# Shaping a Helical Minibinder Against an ERAP1-like Domain

The target was an ERAP1-like C-terminal domain-containing protein from Euteleostomi, and the sequence used may represent a single domain of it. The binding site was a mostly helical surface on which aromatic side chains lay among charged and polar ones.

Target sequence: QQQKDWWRNTKQRFLNCIKNTTLIKSQDVFTVLRYISFNSYGKTMAWDWVRLNWEYLVKRYTLNDRNLGRLISRISGTFNTELQLWQMENFFERYPDAGAGEASRKQALETTKSNIEWLKQYRDDIANWLENAK

The starting minibinder had 76 residues and met this surface with two helices and their connecting loop.

Starting sequence: SSEEKEALHNTLDDDIDKIQSIKKMIKALVKKAKKNGGEMSKKDQKKLKKLIKQLKKAKKQYEKDLAALLDFFAKQ

Modelled complex:
């Protein structure tokens, strides 16, 4: 529990610093968000940060920025819950102008739906196979 | 330095590639079992268990290297 809290706090401190352009250069923002999102706990943190700060990102980079356009698909590649899908759909409804990100949004939705279905089909089988391999 | 930052990025990219390679091997075992009527051989079950352990280790290494990158930014 303390170790989990330490790792979460470290990631959150970093997310709090993204807007400090002296500490984190503009070209590093998307890369760091991707790195944070590759972790099970970090993906929720990065996703929440992006949703809460979308207007900041649009103001800073503009909707025409191709890296901003790709951001959603780059941080959502492992999304696999109905809640994550619902959050994505609500986010796109709230911010319907995708700018350069139209293809990225479609890919993110398709990937998330595919991940949900795969997990639904195989989670119990994998658990049973691991239990039998003891 | 710019060289240190580049090395940290390269290390994280390598960690991601390793994690993704292990996940691909796990998915291949699952697909093989599906083709075999949903049953996985004892040999493949042991391989699955080994791959899961390797994935856990690779994820821990990724977290260590991510912390190093975050520490680099905190010292700027």
């Amino acid at each position: 529990q303390q170790q989990k809290d330490w790792w979460r706090n470290t990631k959150q401190r970093f997310l709090n610093c993204i807007k400090n352009t002296t500490l984190i250069k503009s070209q590093d923002v998307f890369t760091v968000l991707r790195y944070i999102s590759f972790n099970s706990y970090g993906k929720t943190m990065a996703w929440d940060w992006v949703r809460l700060n979308w207007e900041y990102l649009v103001k800073r980079y503009t909707l025409n920025d191709r890296n901003l356009g790709r951001l959603i698909s780059r941080i959502s590649g492992t999304f696999n819950t109905e809640l994550q899908l619902w959050q994505m759909e609500n986010f796109f409804e709230r911010y319907p102008d995708a700018g350069a990100g139209e293809a990225s949004r479609k890919q993110a939705l398709e990937t998330t739906k595919s991940n949900i279905e795969w997990l639904k089909q195989y989670r119990d089988d994998i658990a049973n196979w691991l239990e039998n391999a003891k | 330095s710019s060289e240190e930052k580049e090395a940290l990025h390269n290390t994280l990219d390598d960690d991601i590639d390793k994690i993704q390679s292990i996940k691909k091997m796990i998915k291949a075992l699952v697909k093989k079992a599906k083709k075999n009527g949903g049953e996985m051989s004892k040999k493949d079950q042991k391989k699955l268990k080994k791959l899961i352990k390797q994935l856990k280790k690779a994820k821990k290494q990724y977290e260590k290297d991510l912390a190093a990158l975050l520490d680099f930014f905190a010292k700027q």

All structures and binding outcomes described here were computed, and none was measured. Each design was made from, and compared with, the best one so far, called the template.

## Around the connecting loop and the Tyr35–Phe38 patch

Design 1 introduced K46M+L48A into helix 2, and predicted binding was weakened. In the template, binder Leu48 rested against target Leu130, while binder Lys46 only grazed target Ala133. The variant could not be placed reliably on the target, so its contacts were unknown. Shortening the leucine may have removed useful hydrophobic packing, although the two replacements were not tested separately. The template was kept.

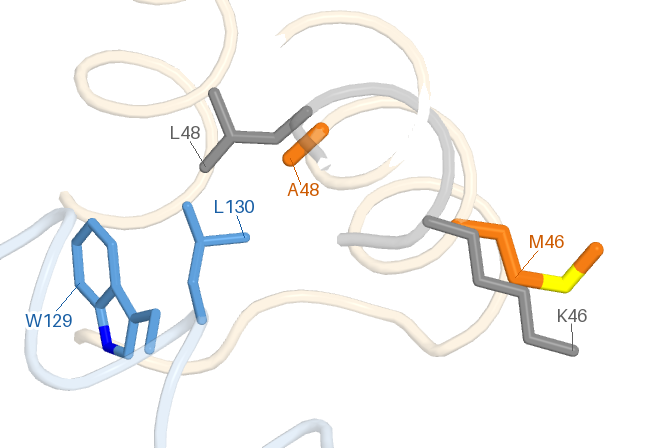
L48A and K46M are shown near target Trp129 and Leu130, with old side chains in gray, new ones in orange and target residues in blue. In every panel, a dashed line is a polar contact in that particular model; the text follows the consensus of the predictions, so the two can differ.

Design 2, Q20F+L48F, registered as making little difference to predicted affinity. Binder Phe48 kept the contact with target Leu130 and also reached Trp129. On helix 1, Gln20 had skimmed target Phe38, and its replacement found no lasting partner. Elsewhere, binder His9 gained a backbone hydrogen bond with target Tyr35, and binder Lys34 a salt bridge with target Asp125. These added contacts brought no clear benefit, and neither replacement was retained.

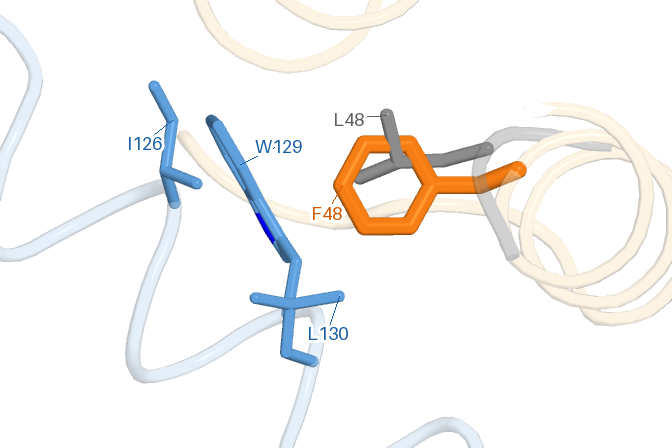
L48F is shown with target Ile126, Trp129 and Leu130.

In design 3, the model indicated that I19R+Q45A greatly strengthened the interface. Ile19, on binder helix 1, had packed against Phe38 in a target loop. Arginine preserved that packing and added a hydrogen bond to the Phe38 backbone, a dual role suited to its long hydrocarbon stem and polar tip. On helix 2, Ala45 touched target Ala133 as glutamine had. The new hydrogen bond was the more evident explanation, though alanine's preference for helices may also have helped. This design became the template.

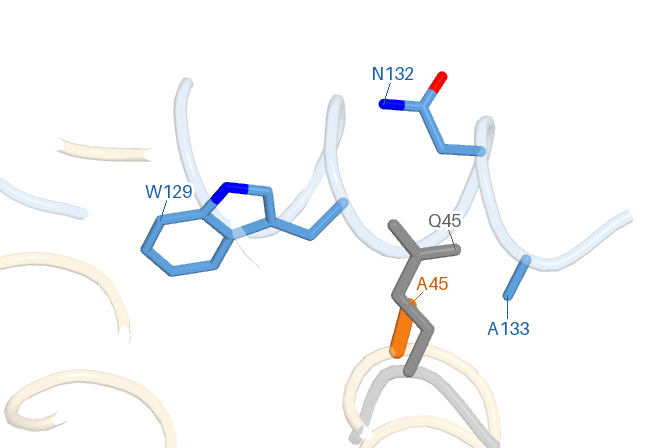
Q45A is shown with target Trp129, Asn132 and Ala133.

When design 4 introduced L12Q+K34A into helix 1, predicted binding declined sharply. Binder Leu12 had lain against target Tyr35, while binder Lys34 had packed against target Tyr122 and paired with Asp125. No dependable binding arrangement emerged for the variant. Making one hydrophobic contact polar while truncating another side chain plausibly loosened the helix at separate points. Both replacements were discarded.

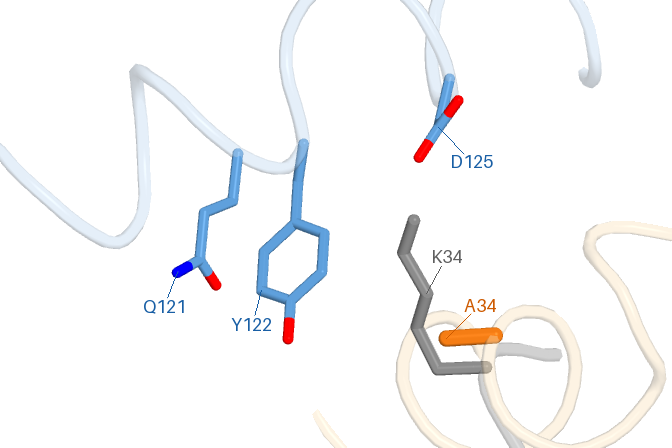
K34A is shown with target Gln121, Tyr122 and Asp125, with the variant superimposed on the earlier design's pose.

With I52F+Y62S on helix 2 in design 5, modelled binding was weakened. Binder Phe52 extended the isoleucine's contact with target Leu130 to include Ile126. Ser62, however, made no persistent contact, whereas binder Tyr62 had packed against target Tyr35 and Phe38 and hydrogen-bonded to the Tyr35 backbone. Serine also carries a hydroxyl but was probably too short to substitute. Binder Asp13 gained a salt bridge with target Arg34, and binder Glu63 lost its packing against target Trp7. The template stayed unchanged.

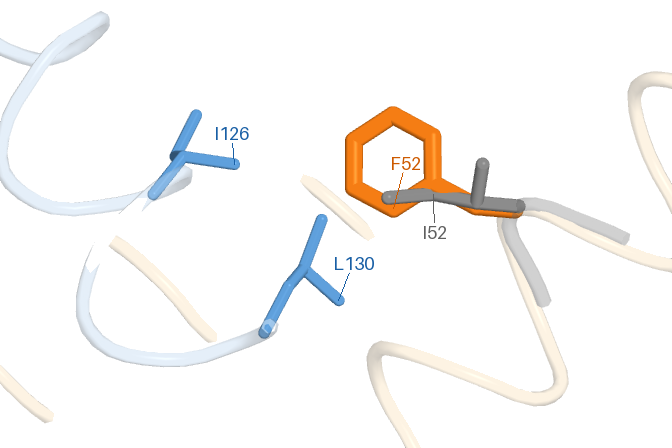
I52F is shown with target Ile126 and Leu130.

Design 6, R19I+Y62P, was flagged for a large loss of predicted affinity. Binder Ile19 held no stable contact, and binder Pro62 touched target Phe38 but no longer Tyr35, so neither position hydrogen-bonded to the target backbone. Packing was also lost between binder Glu63 and target Asn39, and between binder Leu70 and target Lys11. Proline, which lacks a backbone amide hydrogen, may additionally have distorted helix 2. The design was set aside.

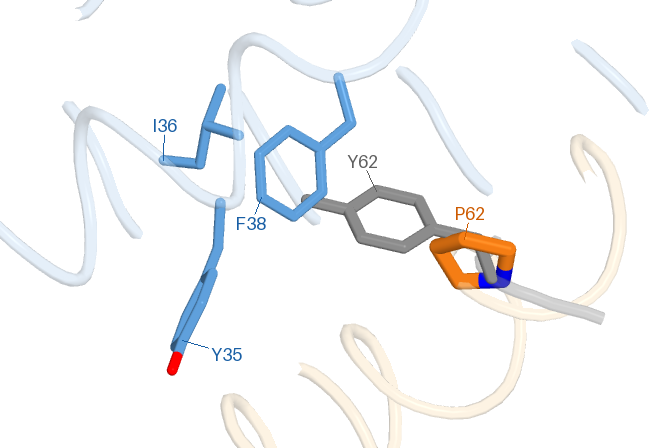
Y62P is shown with target Tyr35, Ile36 and Phe38.

## Along the target's N-terminal and C-terminal helices

For design 7, the model suggested that K34M+K60L left the interface about as strong as before. Binder Met34 gave up the salt bridge to target Asp125 but packed against Tyr122 and Trp129. On helix 2, Leu60 settled against target Trp7, which lysine had scarcely reached. New hydrophobic packing may have offset the lost charge pair. The template kept both lysines.

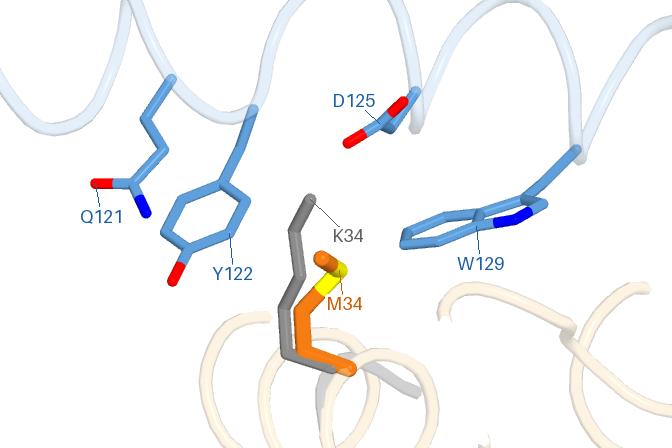
K34M is shown with target Gln121, Tyr122, Asp125 and Trp129.

When design 8 introduced K34V+E63M, predicted binding declined. Binder Val34 still touched target Tyr122 but could not pair with Asp125. On helix 2, Glu63 had packed against target Trp7 and Asn39, with a salt bridge to Lys11 and a hydrogen bond to Asn39. Methionine offered only packing, against target Gln3, Trp6 and Asn39.

Binder Leu70 and Phe73 also lost contact with target Phe14. Together these losses apparently outweighed gains elsewhere, which included salt bridges from binder Asp13 and Asp71 to target Arg34 and Arg13, respectively. Neither replacement was kept.

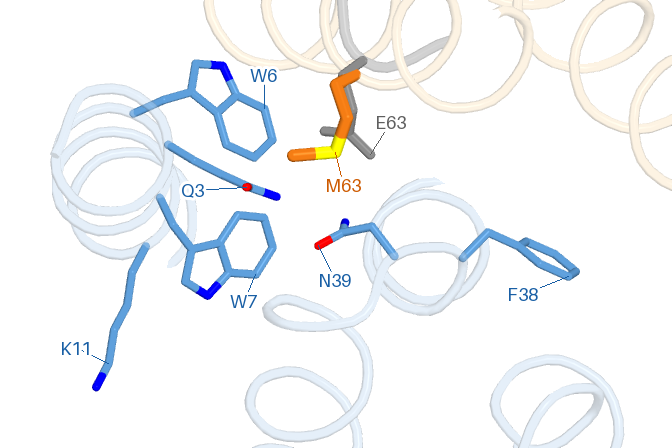
E63M is shown with target Gln3, Trp6, Trp7, Lys11, Phe38 and Asn39.

With R19I+F73L in design 9, computed binding was greatly weakened. Binder Ile19 packed against target Phe38 without the arginine's hydrogen bond. Near the end of helix 2, Phe73 had fitted among target Phe14, Ile24, Asp28 and Val32, but the smaller leucine reached only Phe14. Binder Glu63 also came away from target Trp7. Both designs that reverted Arg19 had now fared much worse, suggesting that it mattered, although each carried a second replacement. The template was retained.

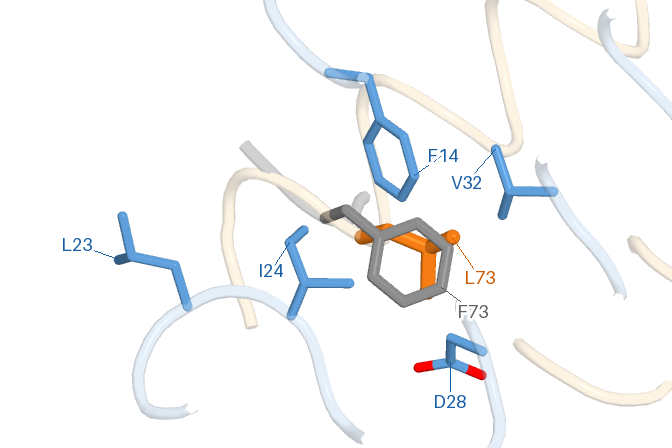
F73L is shown with target Phe14, Leu23, Ile24, Asp28 and Val32.

Design 10, L70E+D71W, registered a large loss of predicted affinity. Leu70, on binder helix 2, had nestled against target Thr10, Lys11 and Phe14. In the variant the binder shifted, and Glu70 instead touched target Trp7 and hydrogen-bonded to Asn39. Binder Trp71, replacing a peripheral aspartate, found no regular partner. On helix 1, His9 and Asp13 lost their hydrogen bonds to target Tyr35, and binder Leu12 moved from that ring to target Phe38. The cost of burying a carboxylate in the leucine's place may have driven the shift. The design was dropped.

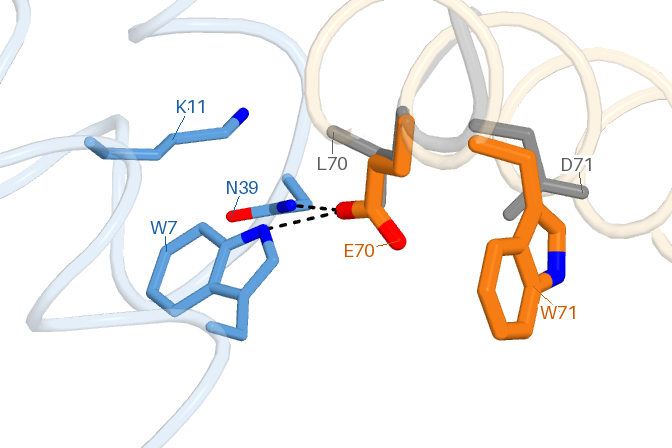
L70E+D71W is shown with target Trp7, Lys11 and Asn39, with the old binder superimposed on the new pose.

In design 11, the model indicated that V30K+F73L left interface strength essentially intact. Val30, on binder helix 1, had contacted target Trp118, Tyr122, Ile126 and Trp129. Lysine kept Ile126 and Trp129 and formed a salt bridge with target Asp124. Binder Leu73 touched target Phe14 and Asp28, and among several other adjustments, binder Leu70 reached target Val32. That F73L was tolerated here pointed further toward R19I as the main liability in design 9, though compensation by Lys30 remained possible. The template did not change.

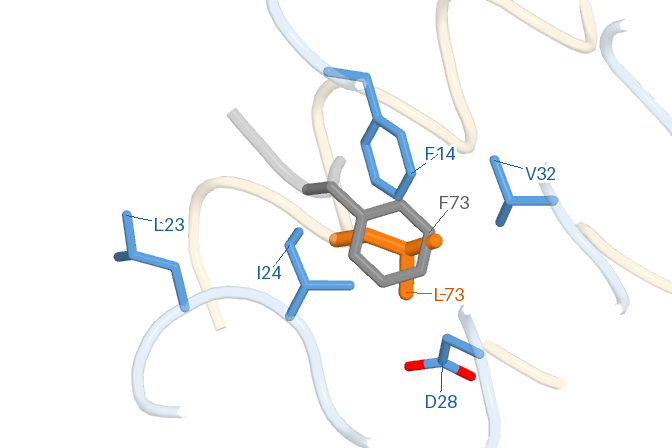
F73L is shown beside target Phe14, Leu23, Ile24, Asp28 and Val32.

When design 12 introduced A33K+K49I, predicted binding held steady. On helix 1, Lys33 lay against target Trp129 as alanine had. On helix 2, Lys49 had only brushed target Leu130, and isoleucine made no consistent contact. Binder Val30 lost packing against target Tyr122 and Trp129, as did binder Lys34 against Tyr122. The contacts did not explain why these losses cost so little. Neither replacement was carried forward.

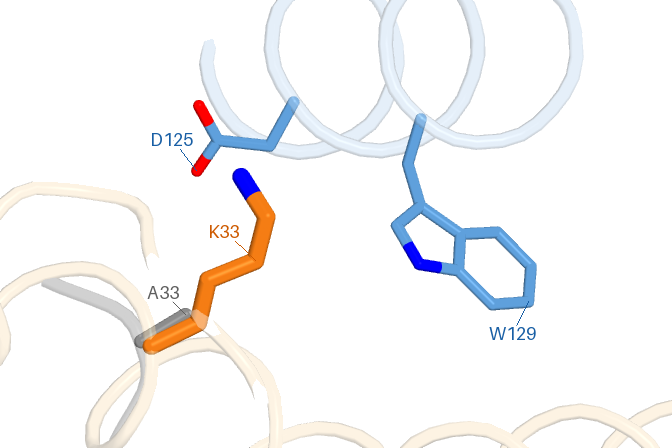
A33K is shown with target Asp125 and Trp129.

## The Phe14–Asp28 pocket, the Trp129 patch and their rims

With V30A+F73Y in design 13, predicted binding was improved. Binder Tyr73 preserved the ring's packing against target Phe14, Ile24, Asp28 and Val32 and added a hydrogen bond to Asp28. Tyrosine seemed well matched to a hydrophobic pocket with an acidic edge. Binder Ala30 kept target Tyr122 and Trp129 but relinquished Trp118 and Ile126. The hydrogen bond offered a plausible reason for the gain, although alanine also suits a helix better than valine does. This design became the template.

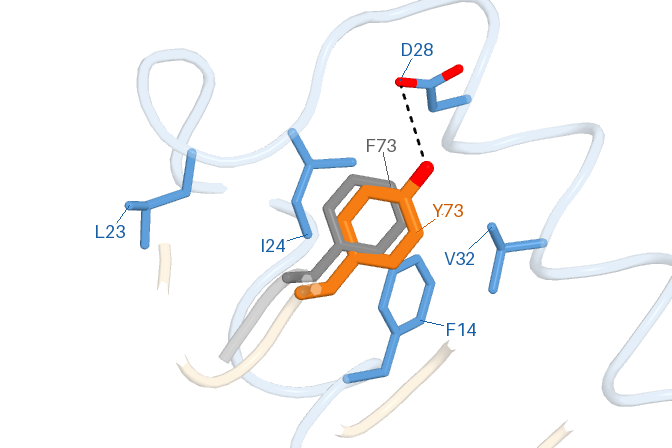
F73Y is shown with target Phe14, Leu23, Ile24, Asp28 and Val32.

Design 14, A30R+D71E, was flagged for a loss of predicted affinity. Binder Arg30 packed against target Trp118 and Trp129, hydrogen-bonded to Gln121 and paired with Asp125, while giving up the alanine's contact with Tyr122. Binder Glu71 touched target Trp6 and formed a salt bridge with Arg13, which aspartate had hardly reached. Binder Ala67 lost contact with target Trp7. These mostly richer contacts did not account for the decline; perhaps they failed to repay the cost of immobilizing and desolvating flexible, charged side chains. The template was kept.

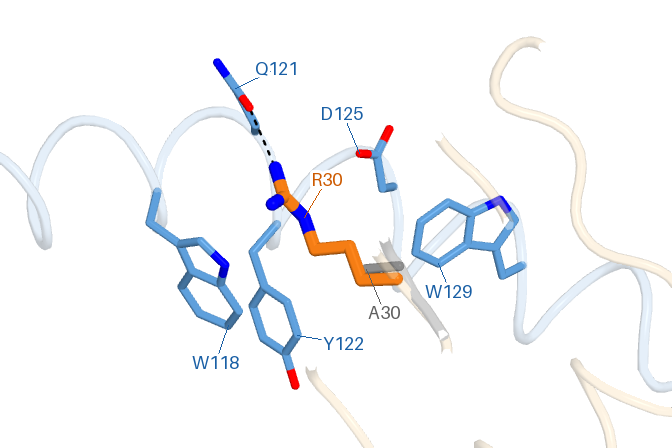
A30R is shown with target Trp118, Gln121, Tyr122, Asp125 and Trp129.

For design 15, the model indicated that I52F+A74L strengthened the interface. Both replacements enlarged hydrophobic side chains on helix 2. Phe52 spanned target Ile126 and Leu130, where isoleucine had reached only Leu130, and Leu74 lay against target Arg13, which alanine had merely grazed. The added packing probably outweighed a lost contact between binder Ala67 and target Trp7. The result also suggested that Y62S, rather than I52F, had handicapped design 5. This design became the template.

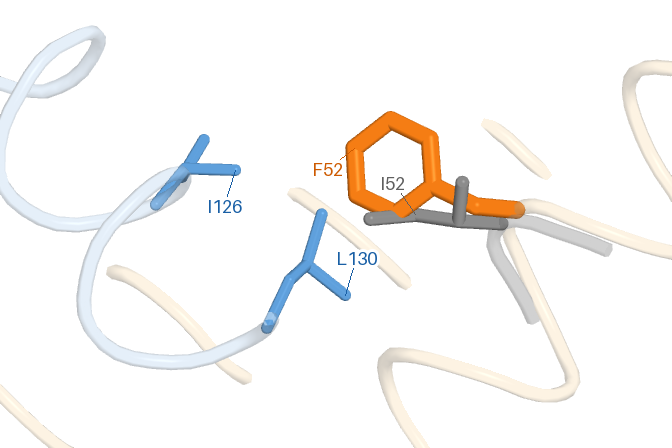
I52F is shown beside target Ile126 and Leu130.

When design 16 introduced K49M+E63W into helix 2, predicted binding held steady. Binder Met49 turned the lysine's glancing contacts into packing against target Leu130 and Ala133. Binder Trp63 exchanged the glutamate's interactions with target Trp7, Lys11 and Asn39 for packing against Gln2, Gln3 and Trp6. Among other changes, binder Leu66 gained target Trp7 and Ile36, while binder His9 lost its hydrogen bond to target Tyr35. Gains and losses appeared to balance, and the template was retained.

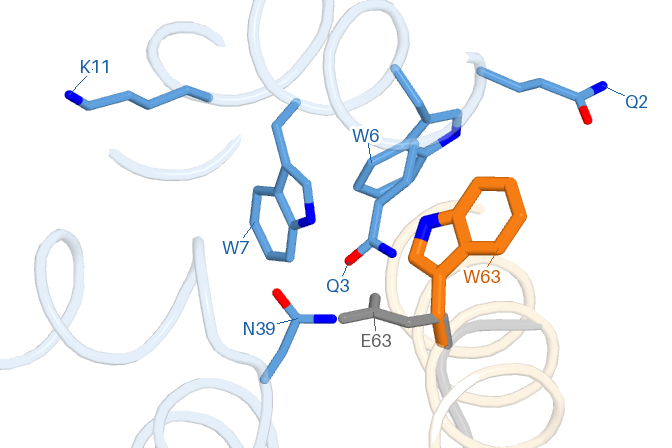
E63W is shown with target Gln2, Gln3, Trp6, Trp7, Lys11 and Asn39.

## The interface as a whole

The best design overall was design 15, which carried I19R+V30A+Q45A+I52F+F73Y+A74L. Its interface was modelled with confidence, and its predicted binding was far better than that of the starting minibinder.

Final sequence: SSEEKEALHNTLDDDIDKRQSIKKMIKALAKKAKKNGGEMSKKDAKKLKKLFKQLKKAKKQYEKDLAALLDFYLKQ

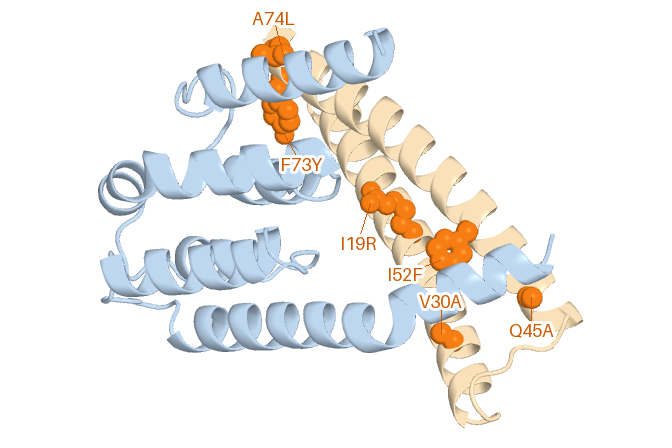
The final complex is shown with the target in pale blue, the binder in pale orange and side chains that differ from the start as orange spheres.

The predictions favored a binder that surrounded target Tyr35 and Phe38 with both packing and hydrogen bonds. Binder Leu12, Ile16, Leu66 and Leu69 supplied hydrophobic surface, His9 and Asp13 added polar contacts, and Arg19 and Tyr62 reached the target backbone. Around target Phe14, the preferred binder had leucine at position 70, tyrosine at 73 to bond with target Asp28, and leucine at 74 against target Arg13. Binder Glu63 complemented target Lys11 and Asn39, although tryptophan was tolerated there alongside K49M.

On the target's C-terminal helical surface, the predictions favored substantial hydrophobic side chains at binder positions 48 and 52. Alanine sufficed at 30, 33 and 45, and position 34 fared best with a long side chain, lysine or methionine.

Because replacements came in pairs, these individual preferences remained inferences. The changes to avoid, on this evidence, were removing the binder's Arg19 or Tyr62, truncating Leu48, making Leu12 polar, putting a charge at position 70 and placing proline within helix 2. Extra salt bridges at the rim were no reliable route to better predicted binding, whereas every improved design included a side chain that kept its existing packing and added a further interaction.